The surface this binder covers, on a bacterial STAS domain-containing protein, has two quite different parts. One is a helical face, with hydrophobic side chains set among polar and charged ones. The other is an acidic tail, dotted with tyrosines, at the C-terminal end of the sequence. The binder is an antibody Fv, made of a VH and a VL domain. Every structure here is a computer model, and every change in binding is a prediction, with nothing measured at the bench.

The target sequence: MQVNKSESKWLVVIEDQDNKLGLINMIRHLDKVVSELEMSKIPNLLLEIDLAKLNSANSELIAKFVELQSILVRTDGRLNVINANPELKSSFDVVMLDKIIPIQYVGQEDPGEDGYAYDDYELPDDGDDE

The starting Fv: VH: EVKLVESGGGLVKLGGSLKLSCAASGFTLSDYQMSWVRQTPEKRLELVAAINKDGSKTYYPDTVKGLFTISRDNAKNTLYLQMSRLKSEDTALYYCTRGGPGILGERGYDYWGQGTSVTVSS VL: DIVLTQSTSSLSASLGDRVTITCRASQDILIRVSWYQQRPDGTVKLLIYYLAFLYSGVPSRFSGSGSGTDYSLTITNLEQEDIATYFCQQNGPGPPITFGGGTKLEIK

A model of the two together, with the target as the first chain:
């Protein structure tokens, strides 16, 4: 995992070696990024996570993305996920991650501004719909 | 400033009925889902009813389905809970709550009233 | 139903301490967890929604984390006003929505 820092933009790049070391090691590295962002409180920071090399995701990794976004929004920054393999979409859709983090999939055009606006949660059926 | 004020609680006999009211102020009721959450004497929190913005859809857990009815009067900015055939396990503090669990855009139950107490006696 | 277990029902700590309150789910709740504070007077406030987002006006000394079945609320630099009972709540893969049993925090 590489972390490239510039003035108001950080880039986290997942590498082939990270897949071999496993998701636990990726998460430990992201924990360090979480701690650094909490301490530095950099205003208006854009964090991009490049997932071009990521083979799979689990809920623990996704939870780290949510934690990063929650910290960044406190200081008017944001998290973007870029170059995601379309095969990851099902894992991200289960938690509706696209509603809180912009995700760009490989071979997909940017969703535009309207792609992140959703209505309130609809009440579930209670099984008494006859 | 958002306020939710419950009323209508009290002592009721087993098998009796009671209607709770929740007066909302500081926001437009019709913009929000609303719910009733109760806290038992053991301090456990339980969702007992939810209703969408226009009242066209409701939700009840199995424990109270067919016994409790949530309704809203958006013109009066008021939420209601009609309770019927009350049992001892319905003894609780009943909170009116704004919002509900959901995906981003819903922040869980973001405002709670002070609660109204319901005691079901044998 | 999905059962949320807060294994510690009561916790004592000192002003300025760091405490962690745990919430374990009977099945994966897909990081869809919220945390509520109930003060001794019965007032309930939303602290954290969707795992880690602070509700408006909540101090940054509150934080949420976890995944799968294991979640936690962390409070740093404890203040007198933090005397309360803390509840987790899930809105995971299906109904009904459920709450944890609560953890009462006392400050010595």
């Amino acid at each position: 995992m590489q972390v490239n820092k510039s003035e108001s933009k950080w880039l986290v790049v997942i590498e082939d070696q990270d897949n071999k070391l496993g998701l636990i090691n990726m998460i430990r590295h992201l924990d360090k990024v979480v701690s650094e962002l909490e301490m530095s409180k950099i205003p208006n920071l854009l964090l991009e996570i490049d997932l071009a090399k990521l083979n799979s995701a689990n809920s623990e990794l996704i939870a780290k993305f949510v934690e990063l976004q929650s910290i960044l929004v406190r200081t008017d920054g944001r998290l973007n996920v870029i170059n995601a393999n379309p095969e990851l979409k099902s894992s991200f859709d289960v938690v509706m991650l696209d509603k809180i983090i912009p995700i760009q999939y490989v071979g997909q055009e940017d969703p535009g501004e309207d792609g992140y606006a959703y209505d309130d949660y609809e009440l579930p059926d209670d099984g008494d719909d006859e | 400033e958002v306020k939710l004020v419950e009323s209508g609680g009290g002592l009721v006999k087993l098998g009796g009925s009671l209607k709770l009211s929740c007066a909302a102020s500081g926001f437009t009721l019709s913009d929000y889902q609303m719910s009733w959450v109760r806290q038992t004497p053991e301090k456990r929190l339980e969702l007992v009813a939810a209703i969408n913005k226009d009242g066209s859809k409701t939700y009840y857990p199995d424990t109270v389905k067919g016994l409790f009815t949530i309704s809203r009067d958006n013109a009066k900015n008021t939420l209601y809970l009609q309770m019927s055939r009350l049992k001892s396990e319905d003894t609780a503090l009943y909170y009116c709550t704004r919002g509900g669990p959901g995906i981003l855009g819903e922040r869980g139950y973001d405002y709670w009233g002070q609660g109204t107490s319901v005691t079901v006696s044998s | 139903d999905i059962v949320l277990t807060q294994s510690t029902s009561s916790l004592s700590a000192s002003l300025g301490d760091r405490v962690t309150i745990t919430c374990r789910a009977s099945q994966d709740i897909l990081i869809r967890v919220s945390w509520y504070q109930q003060r001794p007077d019965g007032t309930v406030k939303l602290l954290i929604y969707y795992l880690a987002f602070l509700y408006s006006g909540v101090p940054s000394r509150f934080s949420g984390s976890g995944s799968g079945t294991d979640y936690s609320l962390t409070i740093t630099n404890l203040e007198q006003e933090d005397i309360a009972t803390y509840f987790c709540q899930q809105n995971g893969p299906g109904p009904p929505i459920t709450f944890g049993g609560g953890t009462k925090l006392e400050i010595k």

Binder residues are marked VH or VL and numbered sequentially along each chain; unmarked residues belong to the target. At the outset, VL lies against the helices, with CDR-L2 over Val66 and Ile100. VH reaches Lys99 and Ile100 through CDR-H3 and meets the tail around Leu123 through CDR-H2. Each round mutates the baseline, the best design so far, and is compared with it.

Round 1 combines VH N52K in CDR-H2, VH G105Y in CDR-H3 and VL L30W in CDR-L1, and is predicted to bind worse. VH Lys52 sits more firmly on Leu123 than the asparagine did, VH Tyr105 grazes Tyr121, and VL Trp30 spreads from Val94 onto Ser59 and Val95. VH Lys53 trades its salt bridge with Asp120 for one with Asp119. These mostly added contacts don't explain the loss, and the baseline stays.

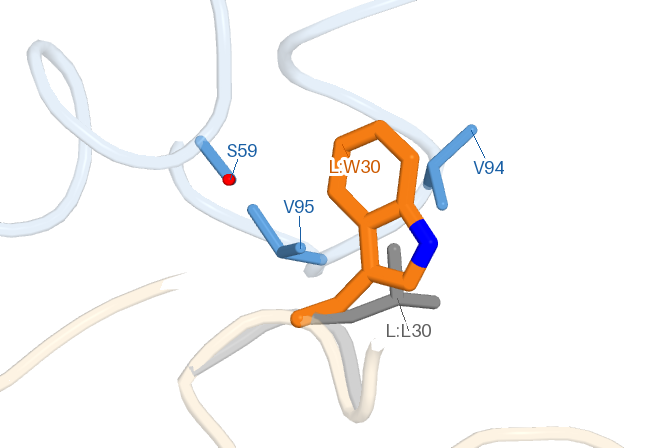
VL L30W beside Ser59, Val94 and Val95, with the old side chain in gray, the new one in orange and target residues in blue. Only one of the repeated predictions is pictured each time, with dashes for its possible hydrogen bonds; the description keeps to bonds found in a majority of the models.

Round 2 pairs VH N52K and G105E with VL I31L and Y55E, and predicted binding is improved. In CDR-L1, VL Leu31 touches Ile62, Ala63 and Val95, where isoleucine met only Ala63. Leucine branches farther from the backbone, which may suit this hydrophobic patch. VH Lys52 again rests on Leu123, while neither new glutamate finds a steady partner. The credit can't be divided, and all four mutations enter the baseline.

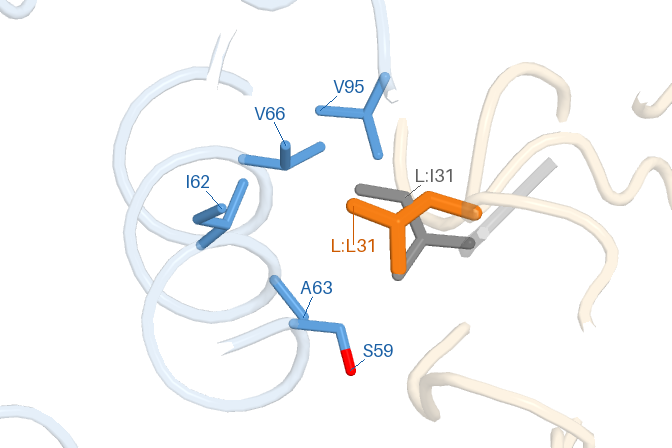
VL I31L with Ser59, Ile62, Ala63, Val66 and Val95.

Round 3 rewrites CDR-L2 with VL Y50W, L51M and F53N. Predicted affinity decreases sharply, and the model can no longer place the Fv with confidence. In the baseline, VL Tyr50 lies on Val66 and Ile100 and hydrogen-bonds to the Val95 backbone. VL Leu51 covers Ala63 and Val66, and VL Phe53 spans Val66, Gln69, Ser70, Val73 and Ile100. Changing all three probably spoils a close hydrophobic fit, and none is kept.

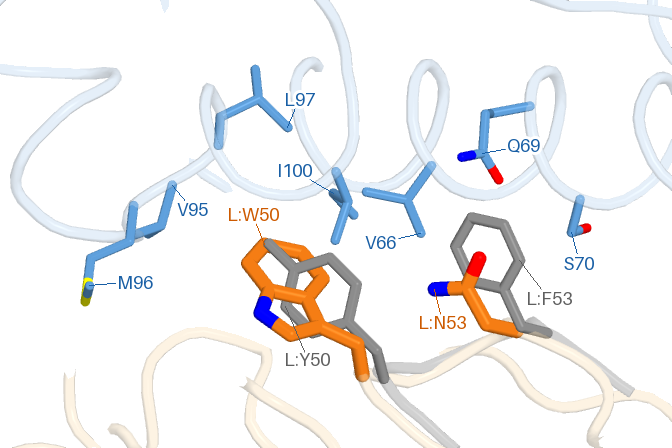
VL Y50W and F53N with Val66, Gln69, Ser70, Val95 and Ile100.

In round 4, VH A50I, T58R, Y59K and E105W are together predicted to weaken binding. VH Arg58 reaches Glu130 and VH Trp105 finds Met96, both new contacts. But VH Ile50 loses alanine's faint touch on Leu123, and VH Lys59 keeps Leu123 while giving up Pro124, a natural partner for the old aromatic ring. The Fv shifts, and VH Lys57 loses its hydrogen bond to the Leu123 backbone. The set is dropped.

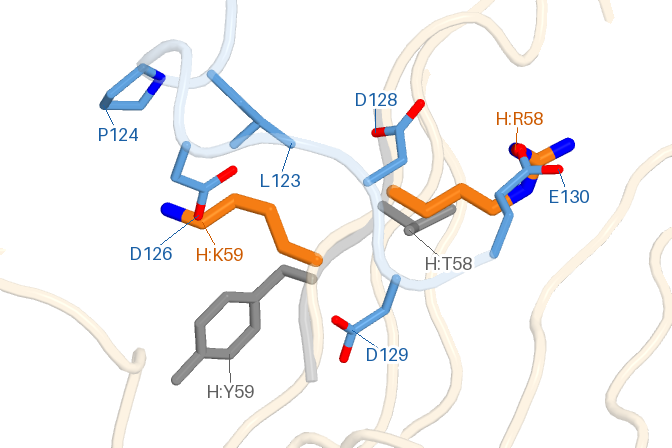
VH Y59K and T58R with Leu123, Pro124, Asp126 and Glu130.

Round 5 tries VH G102R in CDR-H3 with VL Y50H, a pair predicted to be very harmful. No reliable complex emerges, so the baseline holds. Histidine is smaller and more polar than tyrosine, and may be unable to cover Val66 and Ile100 while reaching the Val95 backbone. Arginine could also crowd the spot where glycine just brushed Asp119 and Tyr121.

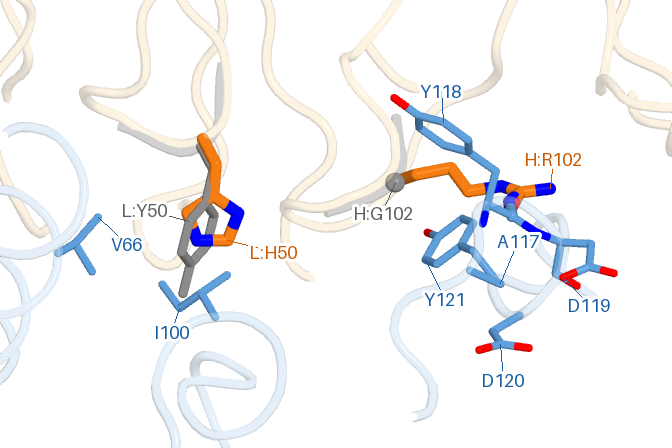
VL Y50H and VH G102R with Val66, Ile100, Asp119 and Tyr121.

With VH T58L and VL L31V, round 6 is predicted to bind much worse. VL Val31 retains only Ala63, letting go of Ile62 and Val95, which fits the idea that this position needs leucine's shape. VH Leu58 loses threonine's light contacts with the tail. The binder also moves, pulling VH Tyr59 off Pro124, and both mutations are discarded.

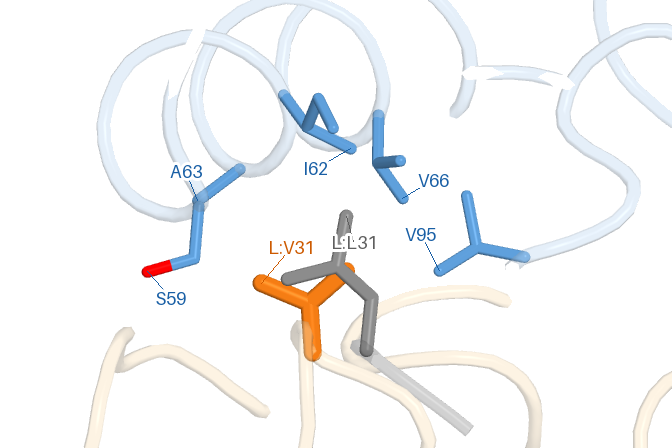
VL L31V with Ile62, Ala63, Val66 and Val95.

Round 7 brings VH L104P and E106G in CDR-H3, plus VL R32F in CDR-L1, and predicted affinity increases. VL Arg32 only skimmed Val94 and Met96, whereas phenylalanine settles on Val95 and Met96, plausibly a better match for these nonpolar side chains. VL Pro93 in CDR-L3 now meets Met96 too. VH Pro104 gives up most of leucine's contact with Ile100, and VH Gly106 sheds a marginal one with Asp119. All three are carried forward.

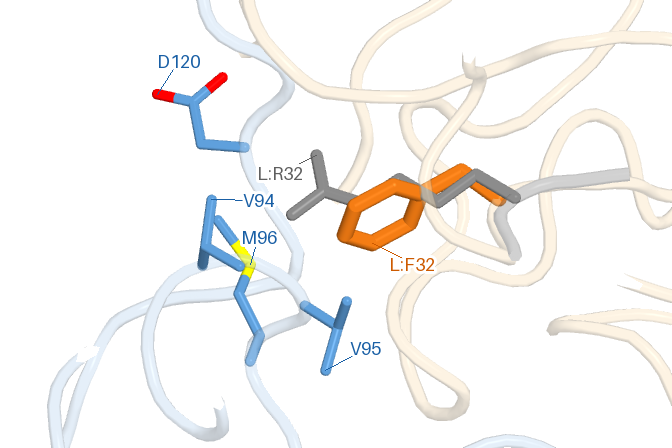
VL R32F with Val94, Val95, Met96 and Asp120.

Round 8 introduces VH K52Q, G100V and P101M with VL G94E, and predicted binding is reduced. VH Gln52 keeps Leu123 and gains a hydrogen bond to the Tyr121 backbone, but leaves Asp120. VH Val100 and Met101 come away from Tyr121, and VL Glu94 from Pro124. VH Ile103 and VL Pro93 both lose Met96, so lost packing may outweigh the new bond. The baseline is unchanged.

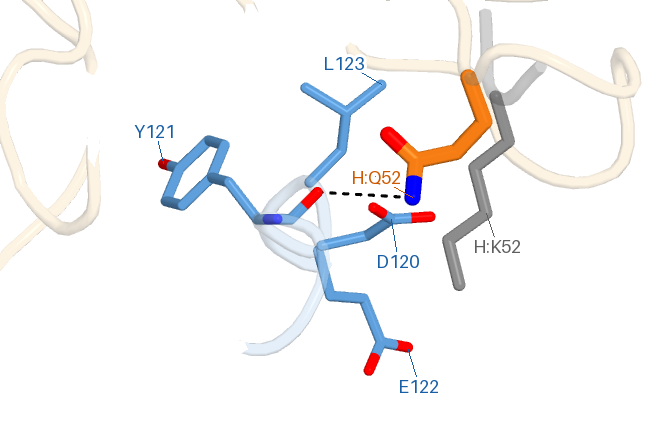
VH K52Q with Asp120, Tyr121, Glu122 and Leu123.

Round 9, made of VH K57N with VL L30Y and F32I, is predicted to weaken binding greatly. VL Tyr30 adds Val94 to its Val95 contact, but VL Ile32 holds only Met96, where the phenylalanine ring also reached Val95. In CDR-H2, VH Asn57 still touches Leu123, without lysine's backbone hydrogen bond or its salt bridge to Asp125. The Fv changes position, and nothing is retained.

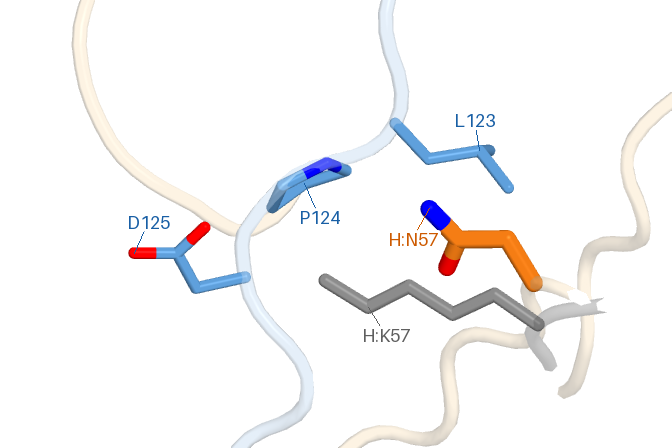
VH K57N with Leu123, Pro124 and Asp125.

Round 10 tests VH K57T with VH G108D in CDR-H3, and the pair is predicted to be helpful. VH Thr57 loses the hydrogen bond, the salt bridge and the contact with Leu123, while VH Asp108, like the glycine before it, has no steady partner. The contacts don't account for the gain. They do suggest that VH Lys57 is dispensable, and that round 9 suffered from something beyond the loss of its bonds. Both mutations join the baseline.

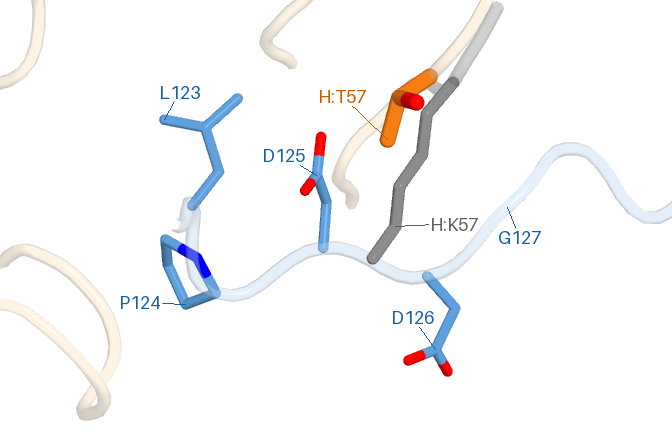
VH K57T with Leu123, Pro124, Asp125 and Asp126.

In round 11, VH P104I and VL P93L are predicted to bind worse. By now VH Pro104 touches both Met96 and Tyr121, and isoleucine keeps only Met96. VL Leu93 loses Met96 altogether. The prolines may hold their loops in shapes that fit around this methionine, and both stay.

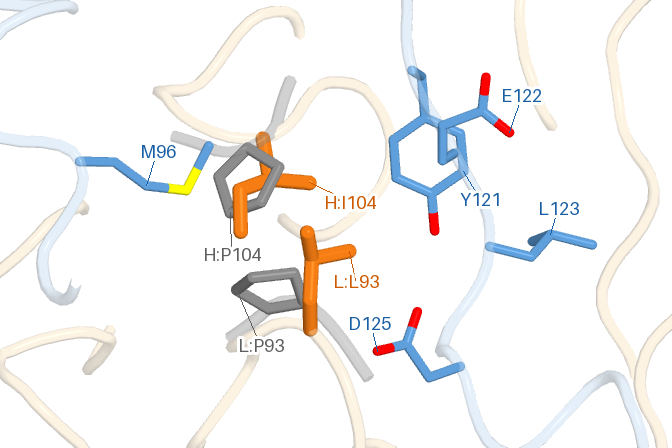
VH P104I and VL P93L with Met96, Tyr121 and Leu123.

Round 12 makes VH K52N, P104G, E105G and R107K, and predicted binding is strongly reduced. VH Asn52 hardly reaches Leu123, and VH Gly104 leaves Met96 and Tyr121. VH Glu105 and Arg107 had both come to lie against Tyr121, the arginine against Pro124 too, but their replacements make only glancing contacts. Two glycines remove packing surface and probably loosen CDR-H3. The complex rearranges, and the baseline stands.

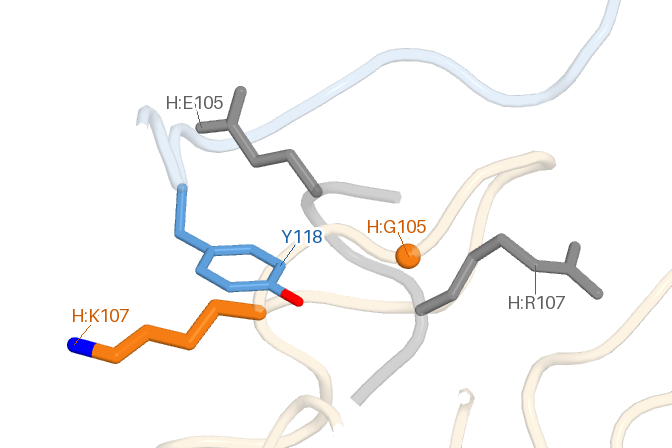
VH E105G and R107K near Tyr118, with the old binder laid onto the new pose.

Round 13 combines VH E105R and R107K with VL Y50H and A52P, for a steep decrease in predicted affinity. The model finds no trustworthy placement, as in the earlier rounds that replaced VL Tyr50. VL Ala52 had touched Glu67 and made a backbone hydrogen bond to Ser70, which proline, lacking an amide hydrogen, might disrupt. The VH mutations alter two partners of Tyr121. No single culprit can be picked, and none is kept.

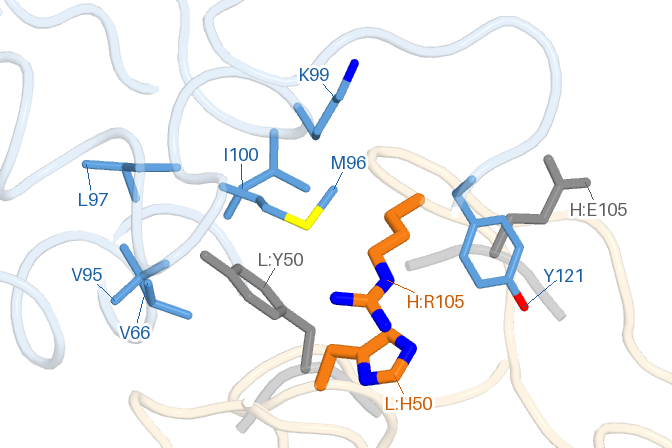
VH E105R and VL Y50H with Val66, Val95, Ile100 and Tyr121, with the variant laid onto the earlier design's pose.

Round 14 tries VH I103P and VL F53E, and is predicted to bind far worse. VH Pro103 keeps isoleucine's contacts with Met96, Lys99 and Ile100. VL Glu53, however, loses Val73 and only skirts the rest of phenylalanine's site, and nearby VL residues lose Val95 and Glu67. A charge on this largely hydrophobic patch is the likelier cause, though it isn't tested alone. The pair is set aside.

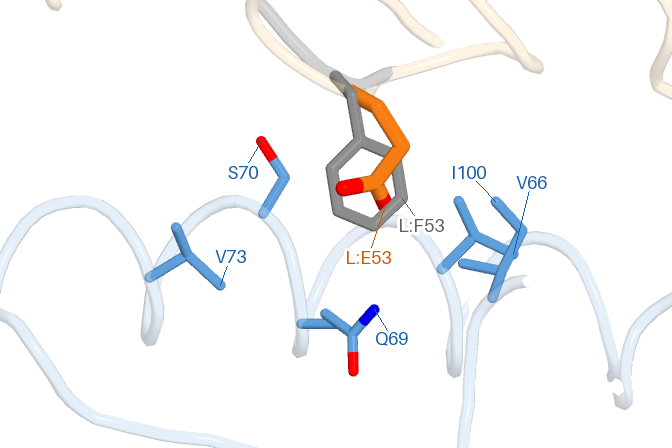
VL F53E with Val66, Gln69, Ser70, Val73 and Ile100.

The best design is therefore the one from round 10, which has a confidently modelled interface and is predicted to bind far better than the start. It carries VH N52K, K57T, L104P, G105E, E106G and G108D, with VL I31L, R32F and Y55E.

Its sequence: VH: EVKLVESGGGLVKLGGSLKLSCAASGFTLSDYQMSWVRQTPEKRLELVAAIKKDGSTTYYPDTVKGLFTISRDNAKNTLYLQMSRLKSEDTALYYCTRGGPGIPEGRDYDYWGQGTSVTVSS VL: DIVLTQSTSSLSASLGDRVTITCRASQDILLFVSWYQQRPDGTVKLLIYYLAFLESGVPSRFSGSGSGTDYSLTITNLEQEDIATYFCQQNGPGPPITFGGGTKLEIK

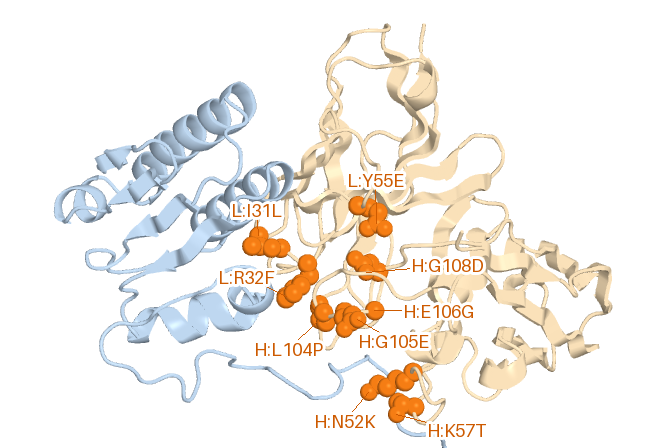
The whole final complex, with the target in pale blue, the binder in pale orange and the side chains that differ from the start as orange spheres.

What this target wants, by these predictions, is close nonpolar packing on and beside its helices, though mutations always came in groups and each position's role is an inference. The models favor tyrosine at VL 50 and phenylalanine at VL 53 over Val66 and Ile100, flanking VL Leu51 and Ala52. They favor leucine at VL 31 for Ile62, Ala63 and Val95, phenylalanine at VL 32 for Val95 and Met96, and prolines at VL 93 and VH 104 beside Met96. On the tail, they favor side chains that can lie against Tyr121, Leu123 and Pro124: VH Lys52, Tyr59, Glu105 and Arg107.

The predictions argue against replacing the CDR-L2 aromatics, shortening VL 31, putting bulky aromatics at VL 30 or stripping VH 104 and 105 to glycine. Adding positive charge for the acidic tail is no dependable route either, since predicted binding improves in a round that gives up a salt bridge to it.